The target is a phosphate ABC transporter substrate-binding protein from a Gammaproteobacteria bacterium.

Target sequence: MKNKIRHPPLLVVFLMALLSHAAPSYCDILIIINPNNPTTELTKEAVKNIFLGRLTRFPDSDLRVSPIEIKQDNPQKHRFYKIIANKSVNKINRYWARYLFTGKMSPPKKLLSNQEIIDEIMNNPSGVSYIDSKDVTSSVKVVLTLQEE

Starting binder: SDYNSVPWEEFSYEEQELLDRAYLARKYISELENGPSDEFKEDYSDAEFGDDGMSAEEVKDLLLAAIRRFLSENREELDRLFRKVERLEAEAQ

All structures and binding outcomes here are computer predictions, and none has been measured.

## Mutant 1

Problem: What does R21T+K27M, in the binder's first helix, do to the starting design?

Solution: Computed binding goes up. Thr21 keeps Arg21's contact with target Leu100 and adds Phe101. Lys27 only grazes target Asn90, whereas Met27 rests against Asn93. Shedding positive charge may suit this lysine- and arginine-rich surface. This becomes the working design.

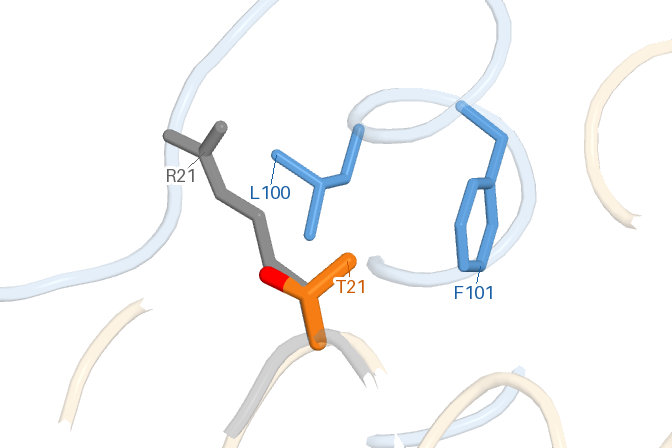
R21T beside target Leu100 and Phe101, with the old side chain gray, the new one orange and target residues blue. Here and below, any dashes link polar atoms that lie close in one sampled model; a bond that most other predictions lack is treated as absent in the text.

## Mutant 2

Problem: How does N4R+Y44D, in the opening loop and second helix, compare?

Solution: It ranks worse. Arg4 still touches target Asp73 but loses Asn4's hydrogen bond to that backbone and its contact with Gln72. Tyr44 lies against target Arg98, while Asp44 finds no steady partner despite its complementary charge. Neither swap is kept.

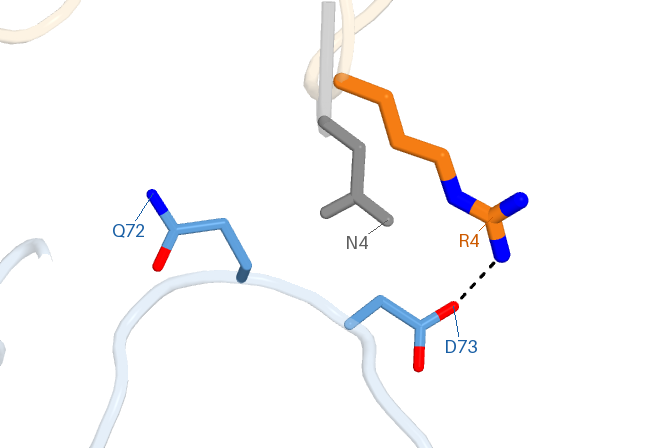
N4R with target Gln72 and Asp73.

## Mutant 3

Problem: What follows from L24M+A25F, neighbors in the first helix?

Solution: Computed binding goes down, so both are dropped. Leu24 touches target Asn93, Ala97 and Phe101; Met24 keeps only Ala97 and adds Trp96. Phe25 adds Ala97 to Ala25's contact with Phe101, but binder Ile67 loses that ring. The added bulk may crowd this hydrophobic patch.

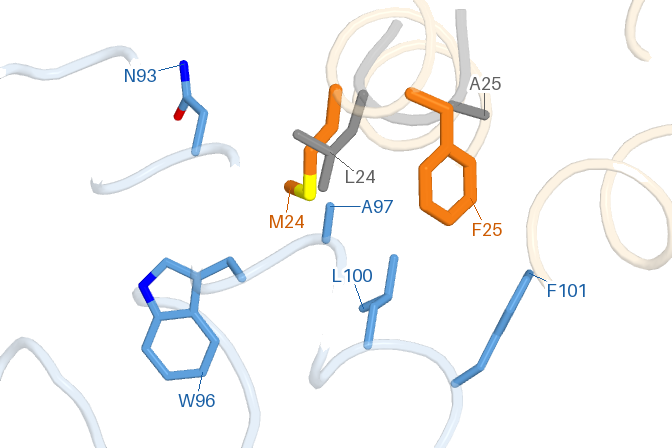
L24M+A25F near target Asn93, Trp96, Ala97 and Phe101.

## Mutant 4

Problem: How does D20E+I67E, in the first and third helices, fare?

Solution: It is inferior by the score and is set aside. Glu20 keeps Asp20's salt bridge to target Lys71 and adds one to Lys110. Glu67, like Ile67, touches target Phe101, but binder Leu24 loses it. Placing a charge against that nonpolar ring may outweigh the new bridge.

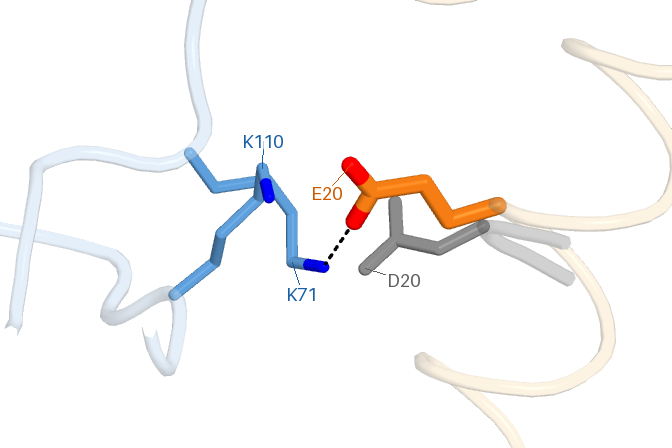
D20E with target Lys71 and Lys110.

## Mutant 5

Problem: What is the effect of Y28V+V85I, in the first and third helices?

Solution: The mutant ranks better and becomes the working design. Tyr28 hydrogen-bonds to the backbone of target Asn90 and touches Asn93, Arg94 and Ala97; Val28 merely brushes Ala97. However, binder Met27 and Glu31 now reach Arg94, perhaps because the ring no longer obstructs them. Position 85 has no steady target contact either way.

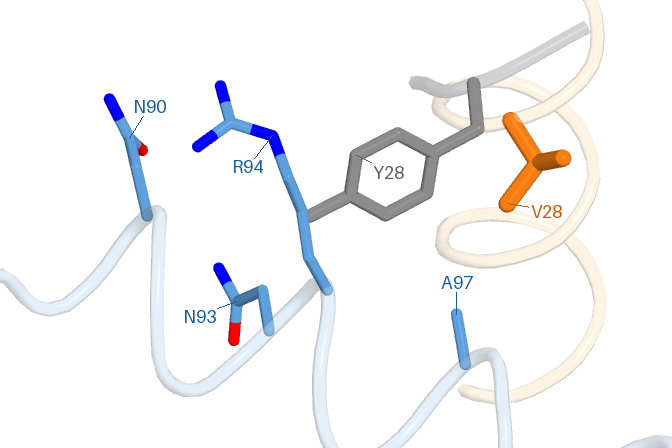
Y28V near target Asn90, Asn93, Arg94 and Ala97.

## Mutant 6

Problem: Where does Y13R+V59L, also in the first and third helices, rank?

Solution: It ranks about the same, and the working design stands. Tyr13 leans on target Lys109, whereas Arg13 only skims Lys109 and Leu111. Leu59 preserves Val59's contact with target Arg98, as suits a conservative hydrophobic swap.

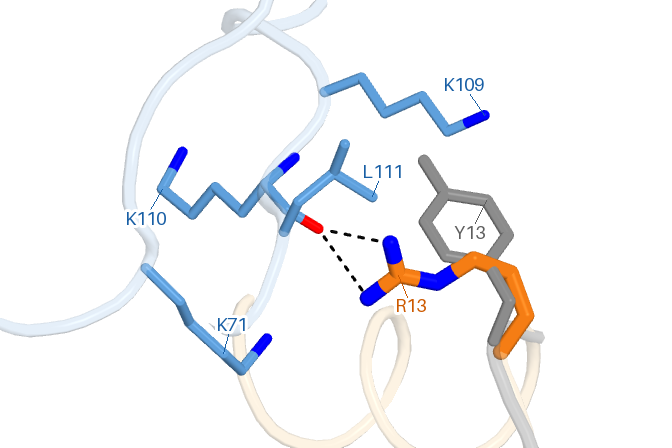
Y13R near target Lys109 and Leu111.

## Mutant 7

Problem: What about Y13R+G50E, which also alters the loop after the second helix?

Solution: Computed binding is essentially unchanged, and neither swap is kept. Arg13 retains Tyr13's contact with target Lys109 but brings like charges together. Gly50 hardly meets target Arg98, while Glu50 settles against Tyr99, and binder Phe49 loses target Lys91 and Ile92. Gains and losses may cancel.

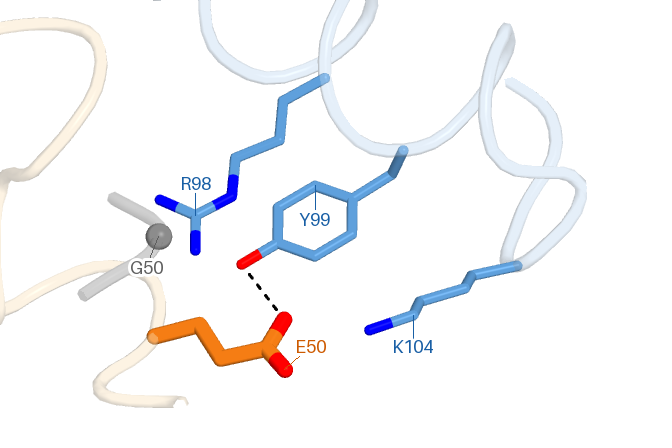
G50E near target Arg98 and Tyr99.

## Mutant 8

Problem: How does N4Y+A25M, in the opening loop and first helix, perform?

Solution: It ranks worse and is discarded. Tyr4 stays against target Gln72 and Asp73 but lacks Asn4's hydrogen bond. Met25, like Ala25, touches target Phe101. Salt bridges from binder Asp43 to target Lys91 and binder Asp52 to target Arg98 disappear, so the larger side chains may shift the fit.

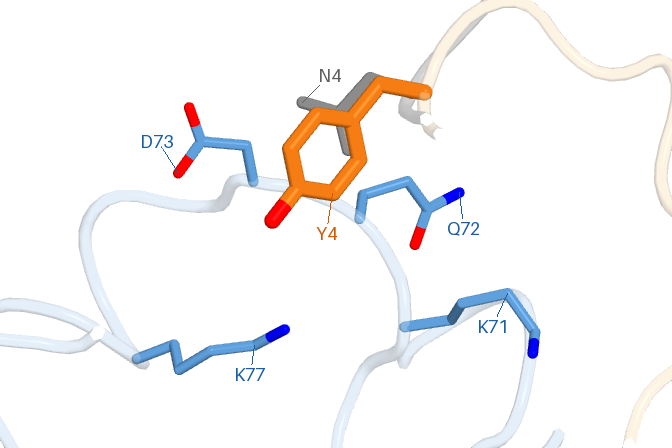
N4Y near target Gln72 and Asp73.

## Mutant 9

Problem: What does S45M+V59L, in the second and third helices, bring?

Solution: It is superior by the score and becomes the working design. Ser45 has no steady partner; Met45 lightly touches target Arg98, which Leu59 contacts as Val59 does. Binder Phe49 gains a backbone hydrogen bond to target Tyr99, while binder Tyr44 stops packing against Arg98. V59L brought no gain alongside Y13R, hinting at Met45, but neither swap is tested alone.

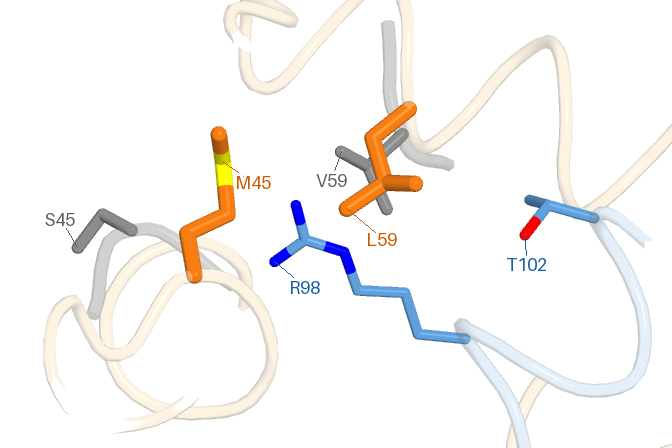
S45M+V59L near target Arg98 and Thr102.

## Mutant 10

Problem: What happens with N4T+Y44T, in the opening loop and second helix?

Solution: Computed binding goes down, and both swaps are dropped. Thr4 loses Asn4's hold on target Gln72 and Asp73. Tyr44 now rests on target Arg94 and forms a backbone hydrogen bond with Arg98, whereas Thr44 just grazes Arg98. Threonine is polar, but perhaps too short for either role.

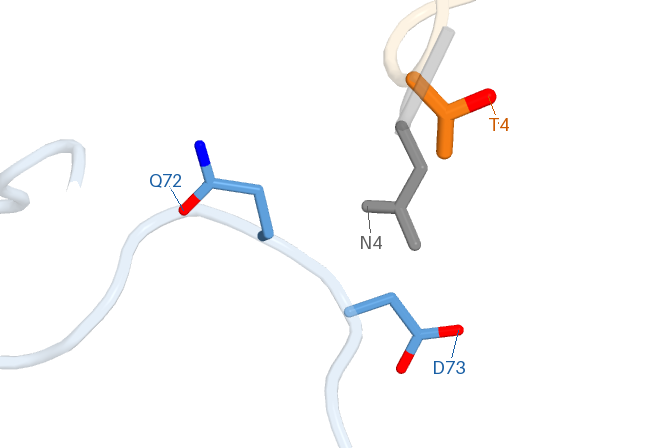
N4T with target Gln72 and Asp73.

## Mutant 11

Problem: How does Y44A+F70L, in the second and third helices, compare?

Solution: It is inferior by the score, so the working design stays. Ala44 loses Tyr44's contacts with target Arg94 and Arg98, and Leu70 scarcely reaches the target Phe101 that Phe70 lies against. New salt bridges elsewhere apparently cannot replace the broad surfaces of these aromatic rings.

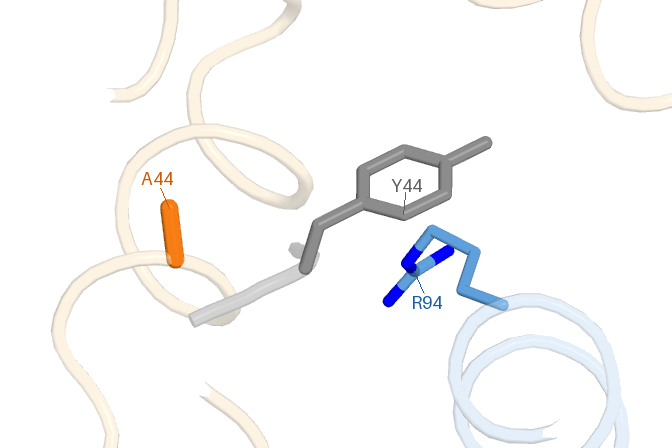
Y44A beside target Arg94.

## Mutant 12

Problem: What comes of Q16L+D52Y, in the first helix and the loop after the second?

Solution: It ranks far worse and is rejected. In the working design, Gln16 touches target Lys71, and Asp52 forms salt bridges with target Arg98 and Lys104. Tyrosine cannot supply that negative charge, a possible cause. The mutant cannot be placed reliably on the target, so no new contacts explain the result.

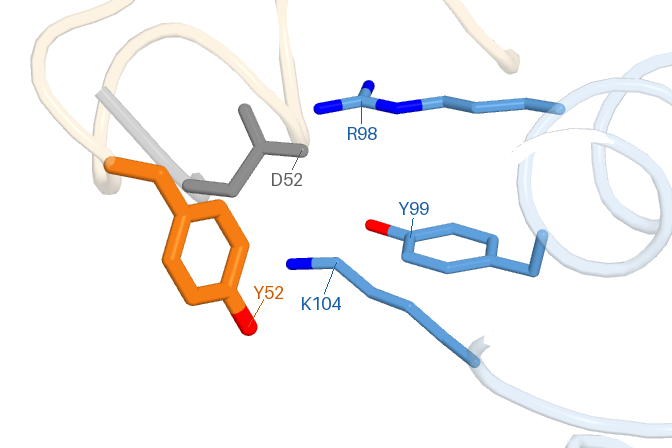
D52Y laid onto the earlier design's pose, near target Arg98, Tyr99 and Lys104.

## Mutant 13

Problem: How does L24N+L59K, in the first and third helices, fare?

Solution: Computed binding goes down sharply, and neither swap is kept. Polar Asn24 trades Leu24's contacts with target Asn93 and Ala97 for Phe101. Lys59 replaces leucine's packing against target Arg98 with a nearby like charge. Lost hydrophobic contact and repulsion could both contribute.

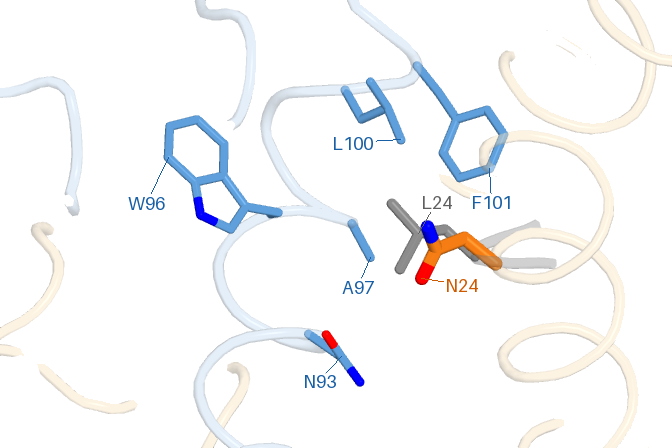
L24N near target Asn93, Ala97 and Phe101.

## Mutant 14

Problem: What does F40Q+I67Y, in the second and third helices, do?

Solution: It ranks better and becomes the working design. Tyr67 keeps Ile67's contact with target Phe101, adds Ala97 and hydrogen-bonds to that residue's backbone, plausibly profiting from both ring and hydroxyl. Phe40 has no steady partner, and Gln40 only brushes target Arg94. Binder Glu39, Met45 and Asp46 gain polar links to target Lys91, Arg98 and Tyr99, respectively, although binder Thr21 and Ala25 lose Phe101.

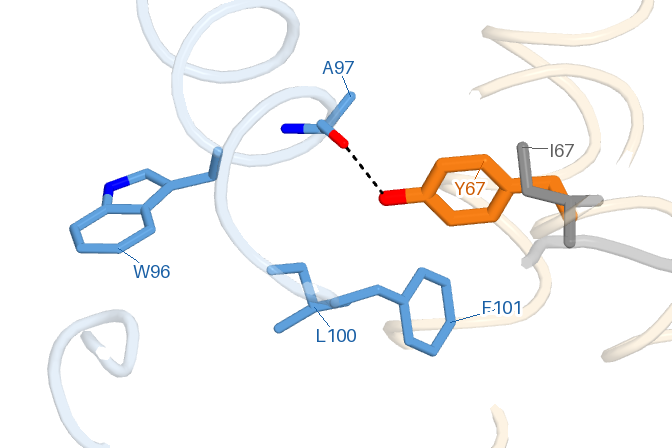
I67Y near target Ala97 and Phe101.

## Mutant 15

Problem: What follows from F49L+A66E, in the third helix and the loop before it?

Solution: The mutant is inferior by the score and is not kept. Phe49 lies against target Arg54, whereas Leu49 moves to Lys87, Tyr95 and Tyr99. Binder Met45 and Asp46 lose their hydrogen bonds to target Arg98 and Tyr99. Glu66 retains Ala66's contact with target Phe101, where a charge is probably unwelcome.

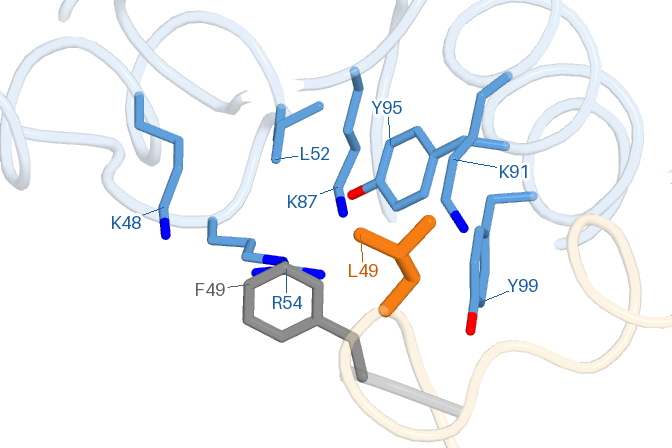
F49L near target Arg54, Lys87, Tyr95 and Tyr99.

## What the target wants

The best design is mutant 14, carrying R21T+K27M+Y28V+F40Q+S45M+V59L+I67Y+V85I. It ranks far better than the start, with a confidently predicted interface.

Final binder: SDYNSVPWEEFSYEEQELLDTAYLARMVISELENGPSDEQKEDYMDAEFGDDGMSAEELKDLLLAAYRRFLSENREELDRLFRKIERLEAEAQ

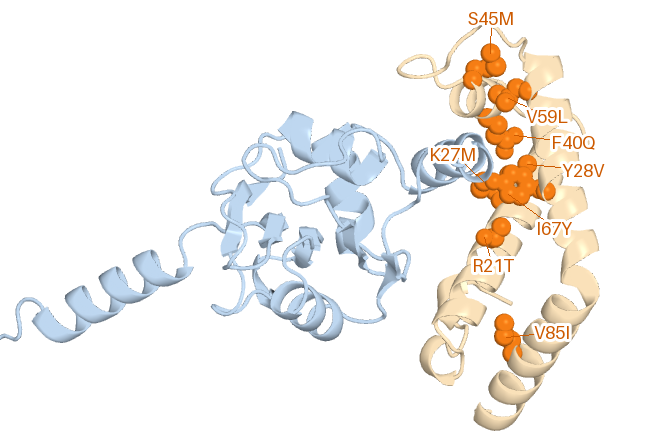
The final complex, with the target pale blue, the binder pale orange and side chains that differ from the start as orange spheres.

Because swaps come in pairs, individual preferences remain inferences. The predictions favor nonpolar and aromatic cover over target Ala97 and Phe101, supplied by binder Leu24, Ala66, Tyr67 and Phe70, with Tyr67 also bonding to the backbone. Around target Arg94 and Arg98, they favor uncharged packing from binder Met27, Tyr44, Leu59 and Leu63, with a small side chain at binder position 28.

Acidic residues suit the target's positive charges: binder Asp20 pairs with target Lys71, Glu31 with Arg94, Glu39 and Asp43 with Lys91, and Glu48 with Lys48. Binder Asn4 is worth keeping for its hydrogen bond to target Asp73, which none of its replacements makes.

The predictions disfavor glutamate against target Phe101 and lysine beside target Arg98. On the binder, they also argue against enlarging Ala25, shrinking Tyr44, or replacing Gln16 and Asp52 together with hydrophobic residues.